Interviewer: The target is a transcriptional regulator from Burkholderiaceae: MSAHELPDTFTSFDRLPGAAYVSIAVVALLYGCATPTVWRRVARGLIPPPRKFGASARWNVGVLREELAKRPQAEAVEA

The starting nanobody, numbered sequentially along its chain, is: QVQLQESGGGLVQAGGSLRLSCAASGNPYDLIVMGWYRQAPGKEREFVAAIAIGGGTLYADSVKGRFTISRDNAKNTVYLQMNSLKPEDTAVYYCASGFGSYWGQGTQVTVSS

Computed backbone of the complex, before any changes:
């Protein structure tokens, strides 16, 4: 993923189609954590799981949006 | 359905600091990622910084290391701390959500030499 694509995808997240998919880099930015922490939180049920596209894992925008919109506080819960 | 109100702009000497604030209200689905853009006279609006509800941040290269974006989710307010200001930072600064689908009215920042 190029640096140009990452800023655009992250900054426009609220307007992406709910059916779209994003990379782990975008998820890490959305949740304010490093990539290994994304996986740890997925394993503990704190971040929605990805779908596999071949060797790549991608996250559904609609599912992420629903989970993020429910958070009244940035993350207090540690995985 | 989103309302954004900026404050904190003004006139400051080069090397100085300002802190912008953006109070937001509206549908939480439209407030997941918020940010700041700026527009100088005769130029296109450009990205400055963004922050997600989970705390992740992203900065334009031109401001990295000098500006800090932060967010208070309890107050639904986003801040931009601008340090080491330069004349080229002079612009109207806009708070935005949804990649500019919602904008504030803008606040003028003027940096004199």
């Amino acid at each position: 993923m190029s640096a140009h694509e990452l800023p655009d995808t992250f900054t426009s997240f609220d307007r992406l189609p709910g059916a779209a998919y994003v990379s782990i880099a975008v998820v890490a930015l959305l949740y304010g954590c490093a990539t290994p922490t994304v996986w740890r939180r997925v394993a503990r049920g704190l971040i929605p799981p990805p779908r596999k596209f071949g060797a790549s894992a991608r996250w559904n925008v609609g599912v992420l949006r629903e989970e993020l919109a429910k958070r009244p506080q940035a993350e207090a819960v540690e995985a | 359905q989103v309302q954004l109100q900026e404050s904190g702009g003004g006139l400051v000497q080069a090397g100085g600091s300002l802190r912008l604030s953006c109070a937001a209200s509206g549908n939480p689905y439209d407030l997941i990622v918020m940010g700041w853009y700026r527009q100088a006279p005769g130029k296109e609006r450009e990205f400055v910084a963004a922050i997600a509800i989970g705390g992740g941040t992203l900065y334009a290269d031109s401001v990295k290391g000098r500006f800090t974006i932060s967010r208070d989710n309890a107050k639904n307010t986003v801040y931009l701390q601008m340090n080491s200001l330069k004349p080229e930072d002079t612009a109207v600064y806009y708070c935005a959500s949804g990649f500019g689908s919602y904008w504030g009215q803008g606040t003028q920042v003027t940096v004199s030499s």

Designer: All structures and binding changes here come from computer predictions, not measurements.

Interviewer: The first step changes binder Tyr29 to Arg in CDR1 and Leu58 to Lys in CDR2. What happens?

Designer: The pair is predicted to strengthen binding and becomes the working design. Tyr29 lay against target Arg65, Glu66 and Ala69, hydrogen bonding to Glu66; Arg forms a salt bridge there but leaves Ala69. Lys58 keeps leucine's contact with target Phe10 and trades Pro7 for a salt bridge to Asp8. Both positive charges find acidic partners, so either could be helping.

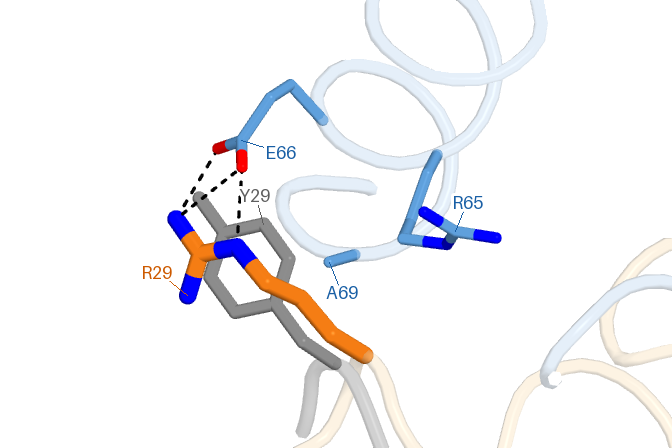
Tyr29 to Arg beside target Arg65, Glu66 and Ala69, with the old side chain gray, the new one orange and target residues blue. Throughout, dashed lines are the polar contacts of just the one model drawn; the description keeps to bonds found in a majority of the models.

Interviewer: What about binder Gly56 to Asp in CDR2, with Ser101 to Asn in CDR3?

Designer: That ranks far lower, so we keep the working design. Gly56 made a backbone hydrogen bond with target Leu29, and Ser101 hydrogen bonded to target Arg15. Aspartate might crowd that close backbone approach, but the variant has no reliable pose to check.

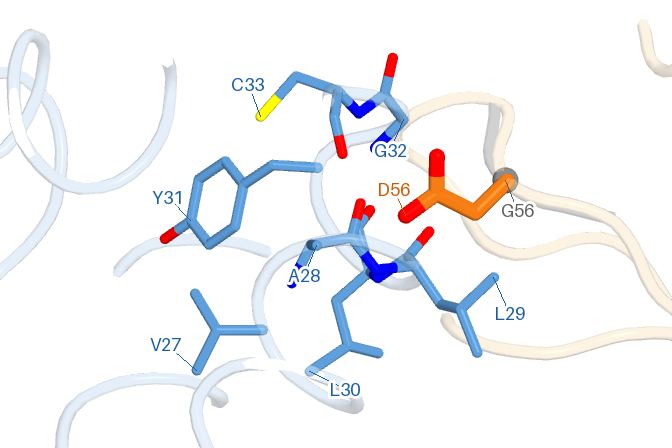
Gly56 to Asp, overlaid on the earlier pose, near target Leu29, Leu30 and Tyr31.

Interviewer: And binder Ile32 to Tyr, Ile51 to Tyr and Phe99 to Leu, one in each CDR?

Designer: They are predicted to weaken binding and are dropped. Ile32 sat against target Phe13 and Leu68, Ile51 only grazed Phe10, and Phe99 covered Ser12 and Arg15. Tyrosine could be too bulky at 32, or leucine a poor replacement for the ring at 99, but the new pose is too uncertain to tell.

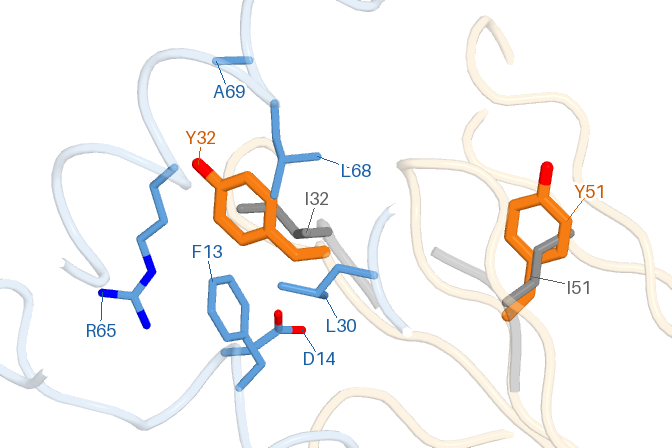
Ile32 to Tyr and Ile51 to Tyr, with target Phe13, Leu30 and Leu68.

Interviewer: How do binder Gly54 to Ala in CDR2 and Ser101 to Phe fare?

Designer: This variant ranks higher, and both substitutions carry forward. Position 54 gives up a backbone hydrogen bond with target Leu30 and rests against Tyr31, while binder Gly56 also loses its bond to Leu29. Phe101 replaces serine's hydrogen bond with packing against target Arg15, which binder Phe99 leaves. Aromatic rings pair well with arginine, so the new packing may outweigh the lost bonds.

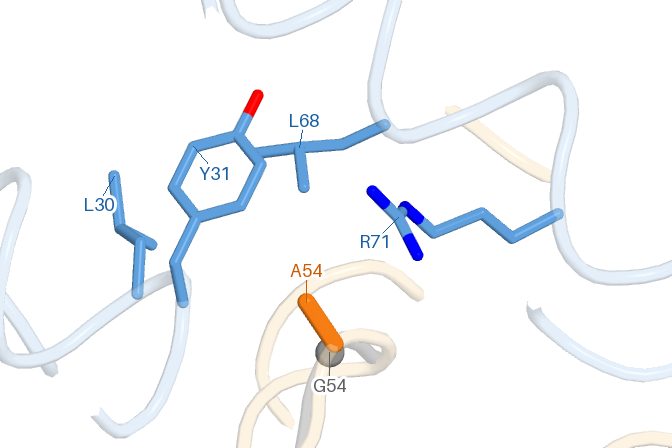
Gly54 to Ala among target Leu30, Tyr31, Leu68 and Arg71.

Interviewer: Suppose binder Arg29 goes back to Tyr, and Ala54 back to Gly?

Designer: Predicted binding weakens, so Arg29 and Ala54 stay. Tyr29 reaches target Ala69 but loses the salt bridge to Glu66, with no hydrogen bond in its place. Gly54 leaves target Tyr31, and the backbone bonds to Leu29 and Leu30 return. Those bonds apparently do not cover the losses, which include a backbone bond between binder Phe99 and target Thr11.

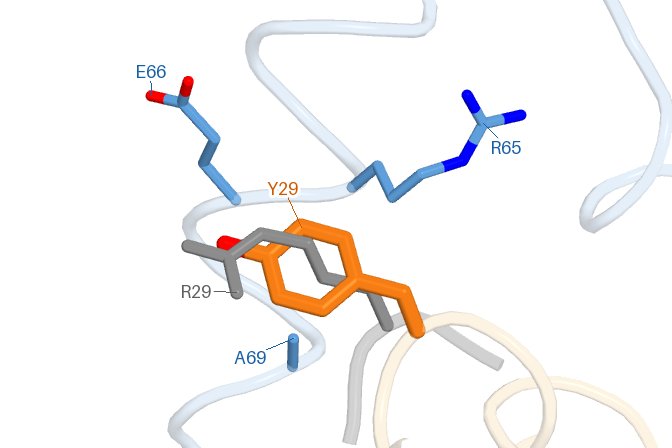
Arg29 to Tyr beside target Arg65, Glu66 and Ala69.

Interviewer: What comes of binder Ala54 to Met with Lys58 to Tyr?

Designer: It ranks much lower and is set aside. Met54 extends beyond target Tyr31 to Leu68. Tyr58 loses the Asp8 salt bridge and meets target Met1, Leu6, Phe10 and Leu29. The whole pose shifts: binder Ile32 leaves target Phe13, and both Ile32 and Val33 lose backbone hydrogen bonds to Asp14. The new contacts seem to come at the expense of CDR1's seating.

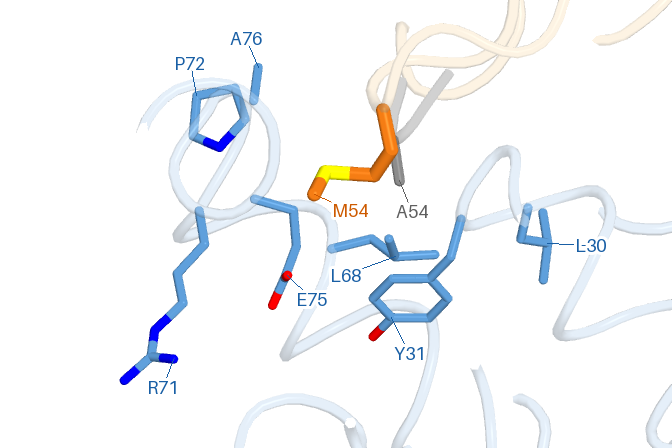
Ala54 to Met near target Tyr31, Leu68 and Arg71.

Interviewer: And binder Pro28 to Arg in CDR1, with Ile53 to Tyr in CDR2?

Designer: The pair ranks lower, leaving the working design unchanged. Arg28 touches target Ala69 as proline did, without gaining a salt bridge. Ile53 nestled against target Leu68 and Arg71, whereas tyrosine merely brushes Gln73 and Ala76. Losing that hydrophobic fit is a plausible cost.

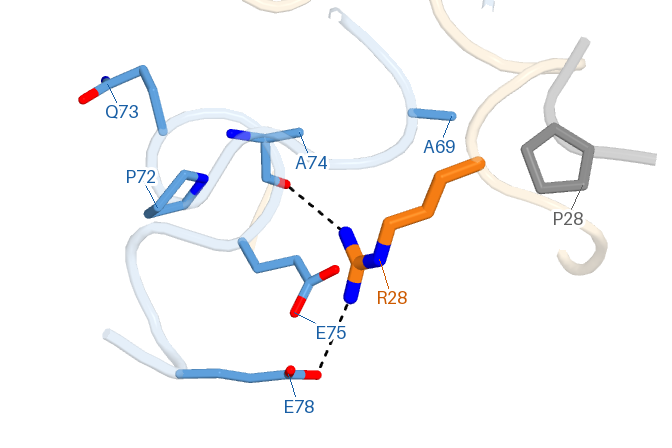
Pro28 to Arg near target Ala69, Pro72 and Glu75.

Interviewer: The next step combines binder Arg29 to Tyr with Phe99 to Tyr and Gly100 to Ile in CDR3. How does it do?

Designer: It is predicted to strengthen binding greatly and becomes the working design. Tyr29 exchanges the salt bridge for a hydrogen bond to target Glu66 and reaches Ala69, which binder Pro28 leaves. Tyr99 keeps phenylalanine's packing on target Pro7, Thr11 and Ser12 and adds Arg15, though the backbone bond to Thr11 goes. Like glycine, Ile100 has no lasting target contact.

Elsewhere, binder Asp30 gains a salt bridge and Gly98 a backbone hydrogen bond, both to target Arg15, and binder Val33 settles against Phe13. This suggests a better fit across both loops. Tyr29 also appeared in a variant that ranked lower, and no single substitution can take the credit.

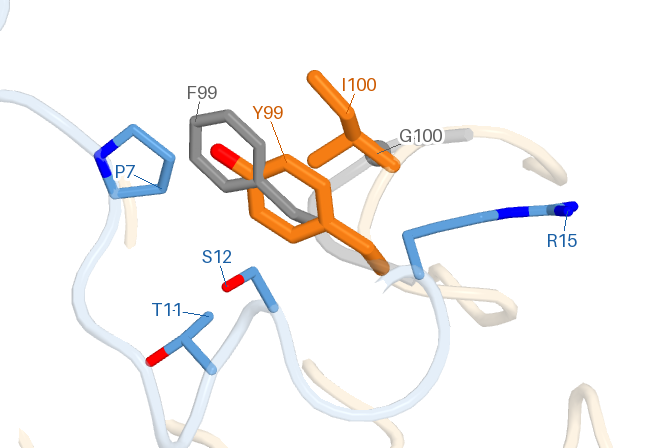
Phe99 to Tyr and Gly100 to Ile, with target Pro7, Thr11, Ser12 and Arg15.

Interviewer: What about binder Ile53 to Met, Ala54 to Glu and Tyr99 to Asn?

Designer: They rank far lower, and none is kept. Ile53 lay against target Leu68, Arg71 and Pro72, Ala54 against Tyr31 and Arg71, and Tyr99 along the stretch from Pro7 to Arg15. No dependable pose emerges, so blaming the added charge or the missing ring is conjecture.

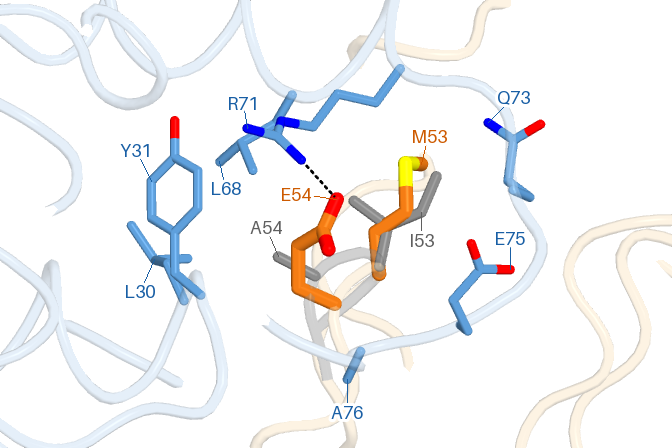
Ile53 to Met and Ala54 to Glu near target Tyr31, Leu68 and Arg71.

Interviewer: And binder Leu31 to Asn in CDR1, with Tyr99 to Arg?

Designer: Predicted binding weakens sharply, so both are discarded. Position 31 hardly touches target Asp14 either way. Arg99 loses tyrosine's broad packing and only skims target Asp14 and Arg15, while binder Asp30 loses its salt bridge and Val33 leaves Phe13. A flexible positive side chain probably makes a poor substitute for a ring beside Arg15.

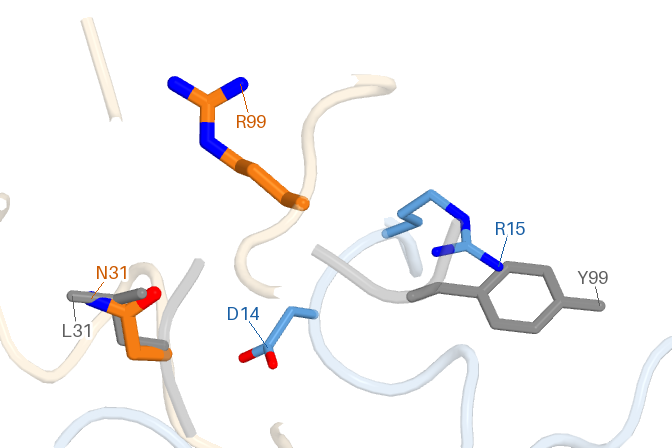
Tyr99 to Arg and Leu31 to Asn near target Asp14 and Arg15, with the old binder overlaid on the new pose.

Interviewer: How about binder Tyr99 to Gln with Phe101 to Trp?

Designer: This ranks much lower and is not adopted. Gln99 retains only target Ser12, while Trp101 lies against Arg15 as phenylalanine did. Binder Asp30 and Gly98 lose their bonds to Arg15, and Val33 leaves Phe13. The ring at 99 may support these neighboring contacts, though the bulkier tryptophan could also disturb them.

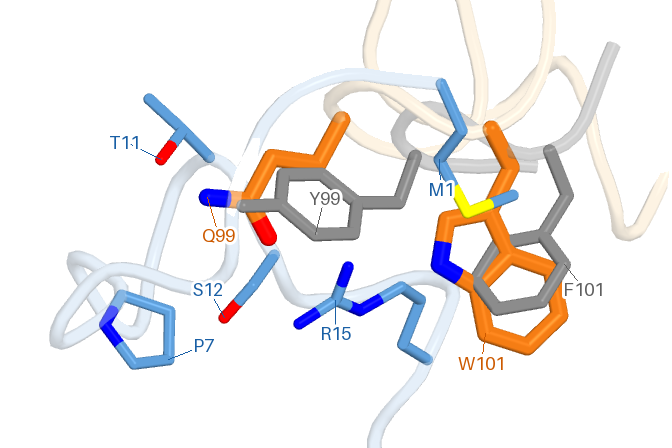
Tyr99 to Gln and Phe101 to Trp, with target Pro7, Thr11, Ser12 and Arg15.

Interviewer: What does binder Ile32 to Val do alongside Lys58 to Ile?

Designer: Together they are predicted to weaken binding greatly, so the working design stands. The shorter Val32 keeps target Phe13, Leu68 and Ala69 but no longer reaches Arg65. Ile58 touches target Pro7, Phe10 and Leu29 but cannot form the Asp8 salt bridge. Binder Val33 also leaves Phe13, and Tyr99 leaves Pro7, suggesting that modest changes can loosen the wider interface.

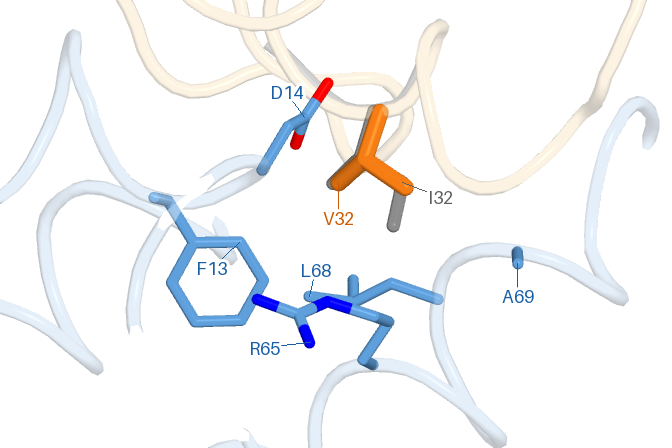
Ile32 to Val among target Phe13, Arg65, Leu68 and Ala69.

Interviewer: And binder Leu31 to Phe, Ala54 to Tyr and Lys58 to Glu?

Designer: The variant ranks far lower and is dropped. Leu31 had little contact to lose, but Ala54 fitted against target Tyr31 and Arg71, and Lys58 paired with Asp8. Tyrosine might crowd the former site and glutamate repel Asp8, although there is no trustworthy pose to confirm either.

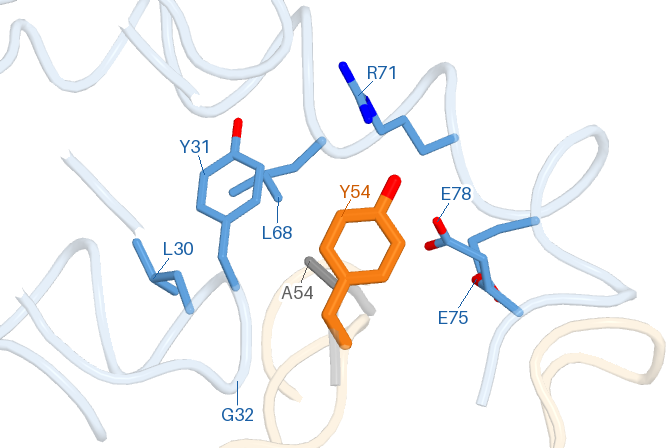
Ala54 to Tyr near target Tyr31, Leu68 and Arg71.

Interviewer: What happens with binder Tyr99 to Asn and Tyr102 to Trp, both in CDR3?

Designer: A large weakening is predicted, and neither carries forward. Asn99 keeps target Arg15 but loses Pro7, Thr11 and Ser12. Tyr102 only grazed Arg15, and tryptophan finds no stable contact. The Asp30, Val33 and Gly98 contacts go just as they did with Gln99, again suggesting that the ring supports its neighbors.

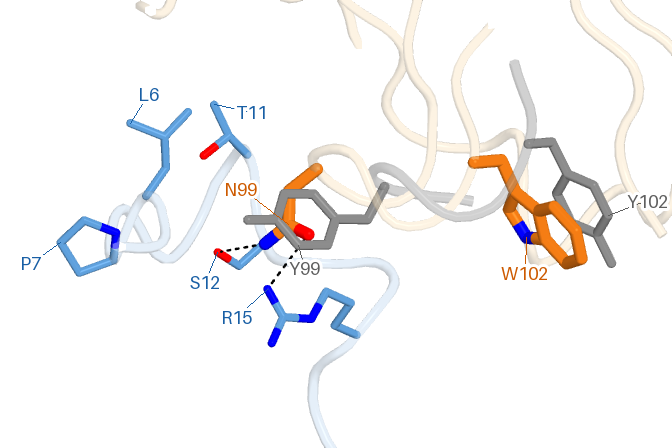
Tyr99 to Asn and Tyr102 to Trp, with target Pro7, Thr11, Ser12 and Arg15.

Interviewer: And binder Gly55 to Asp in CDR2, with Phe101 to Tyr?

Designer: That ranks lower, so we stay with the working design. Position 55 scarcely touches target Leu30 before or after, and Tyr101 still lies against Arg15. Binder Gly98 loses its backbone bond to Arg15, but otherwise the contacts explain little.

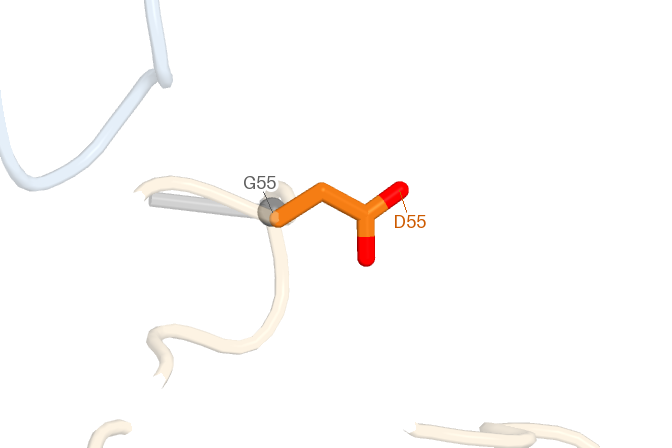
Gly55 to Asp, with no target residue close enough to be drawn.

Interviewer: What about binder Ala52 to Arg in CDR2 and Gly98 to Arg in CDR3?

Designer: They rank far lower and are left out. Ala52 sat against target Phe10 and Leu30, and Gly98 bonded through its backbone to Arg15. A long positive side chain seems ill suited to either a hydrophobic patch or a spot beside arginine, but the variant's pose is unresolved.

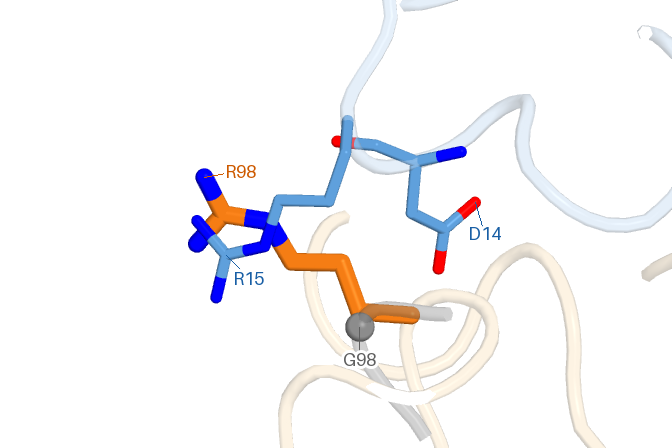
Gly98 to Arg, overlaid on the earlier pose, near target Asp14 and Arg15.

Interviewer: Which design is best overall?

Designer: The working design from step eight, which ranks far higher than the start and has a confidently predicted interface. It carries Gly54 to Ala, Leu58 to Lys, Phe99 to Tyr, Gly100 to Ile and Ser101 to Phe, with Tyr29 restored: QVQLQESGGGLVQAGGSLRLSCAASGNPYDLIVMGWYRQAPGKEREFVAAIAIAGGTKYADSVKGRFTISRDNAKNTVYLQMNSLKPEDTAVYYCASGYIFYWGQGTQVTVSS

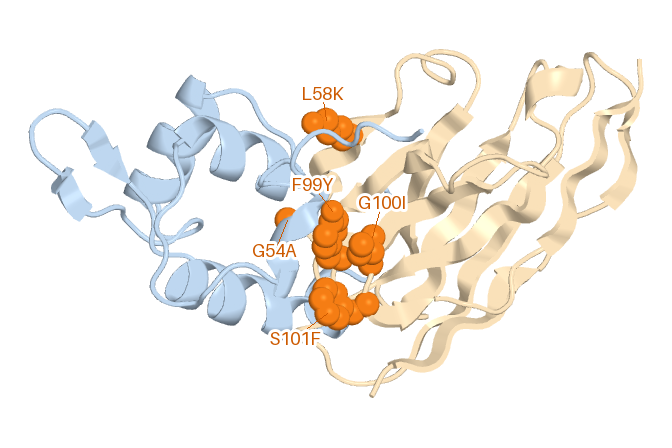
The final complex, with the target pale blue, the binder pale orange and side chains that differ from the start as orange spheres.

Interviewer: So what does this target want from a binder?

Designer: The predictions favor surrounding target Arg15 with aromatic binder residues Tyr99 and Phe101, acidic Asp30 and the backbone of Gly98. Tyr99 also covers target Pro7, Thr11 and Ser12. They favor hydrophobic Ile32 and Val33 against target Phe13, Ile53 against Leu68, small alanines at 52 and 54 against Phe10 and Tyr31 respectively, and positive Lys58 beside Asp8. Binder position 29 can engage target Glu66 with Tyr or Arg, with Tyr in the best design.

They argue against removing the ring at 99, enlarging 52 or 54, giving up the positive charge at 58, changing the isoleucines at 32 and 53, or putting charges in place of glycines 55, 56 and 98. Because substitutions always came in groups, each preference is an inference, firmest where the pattern recurs, as at positions 54, 58 and 99.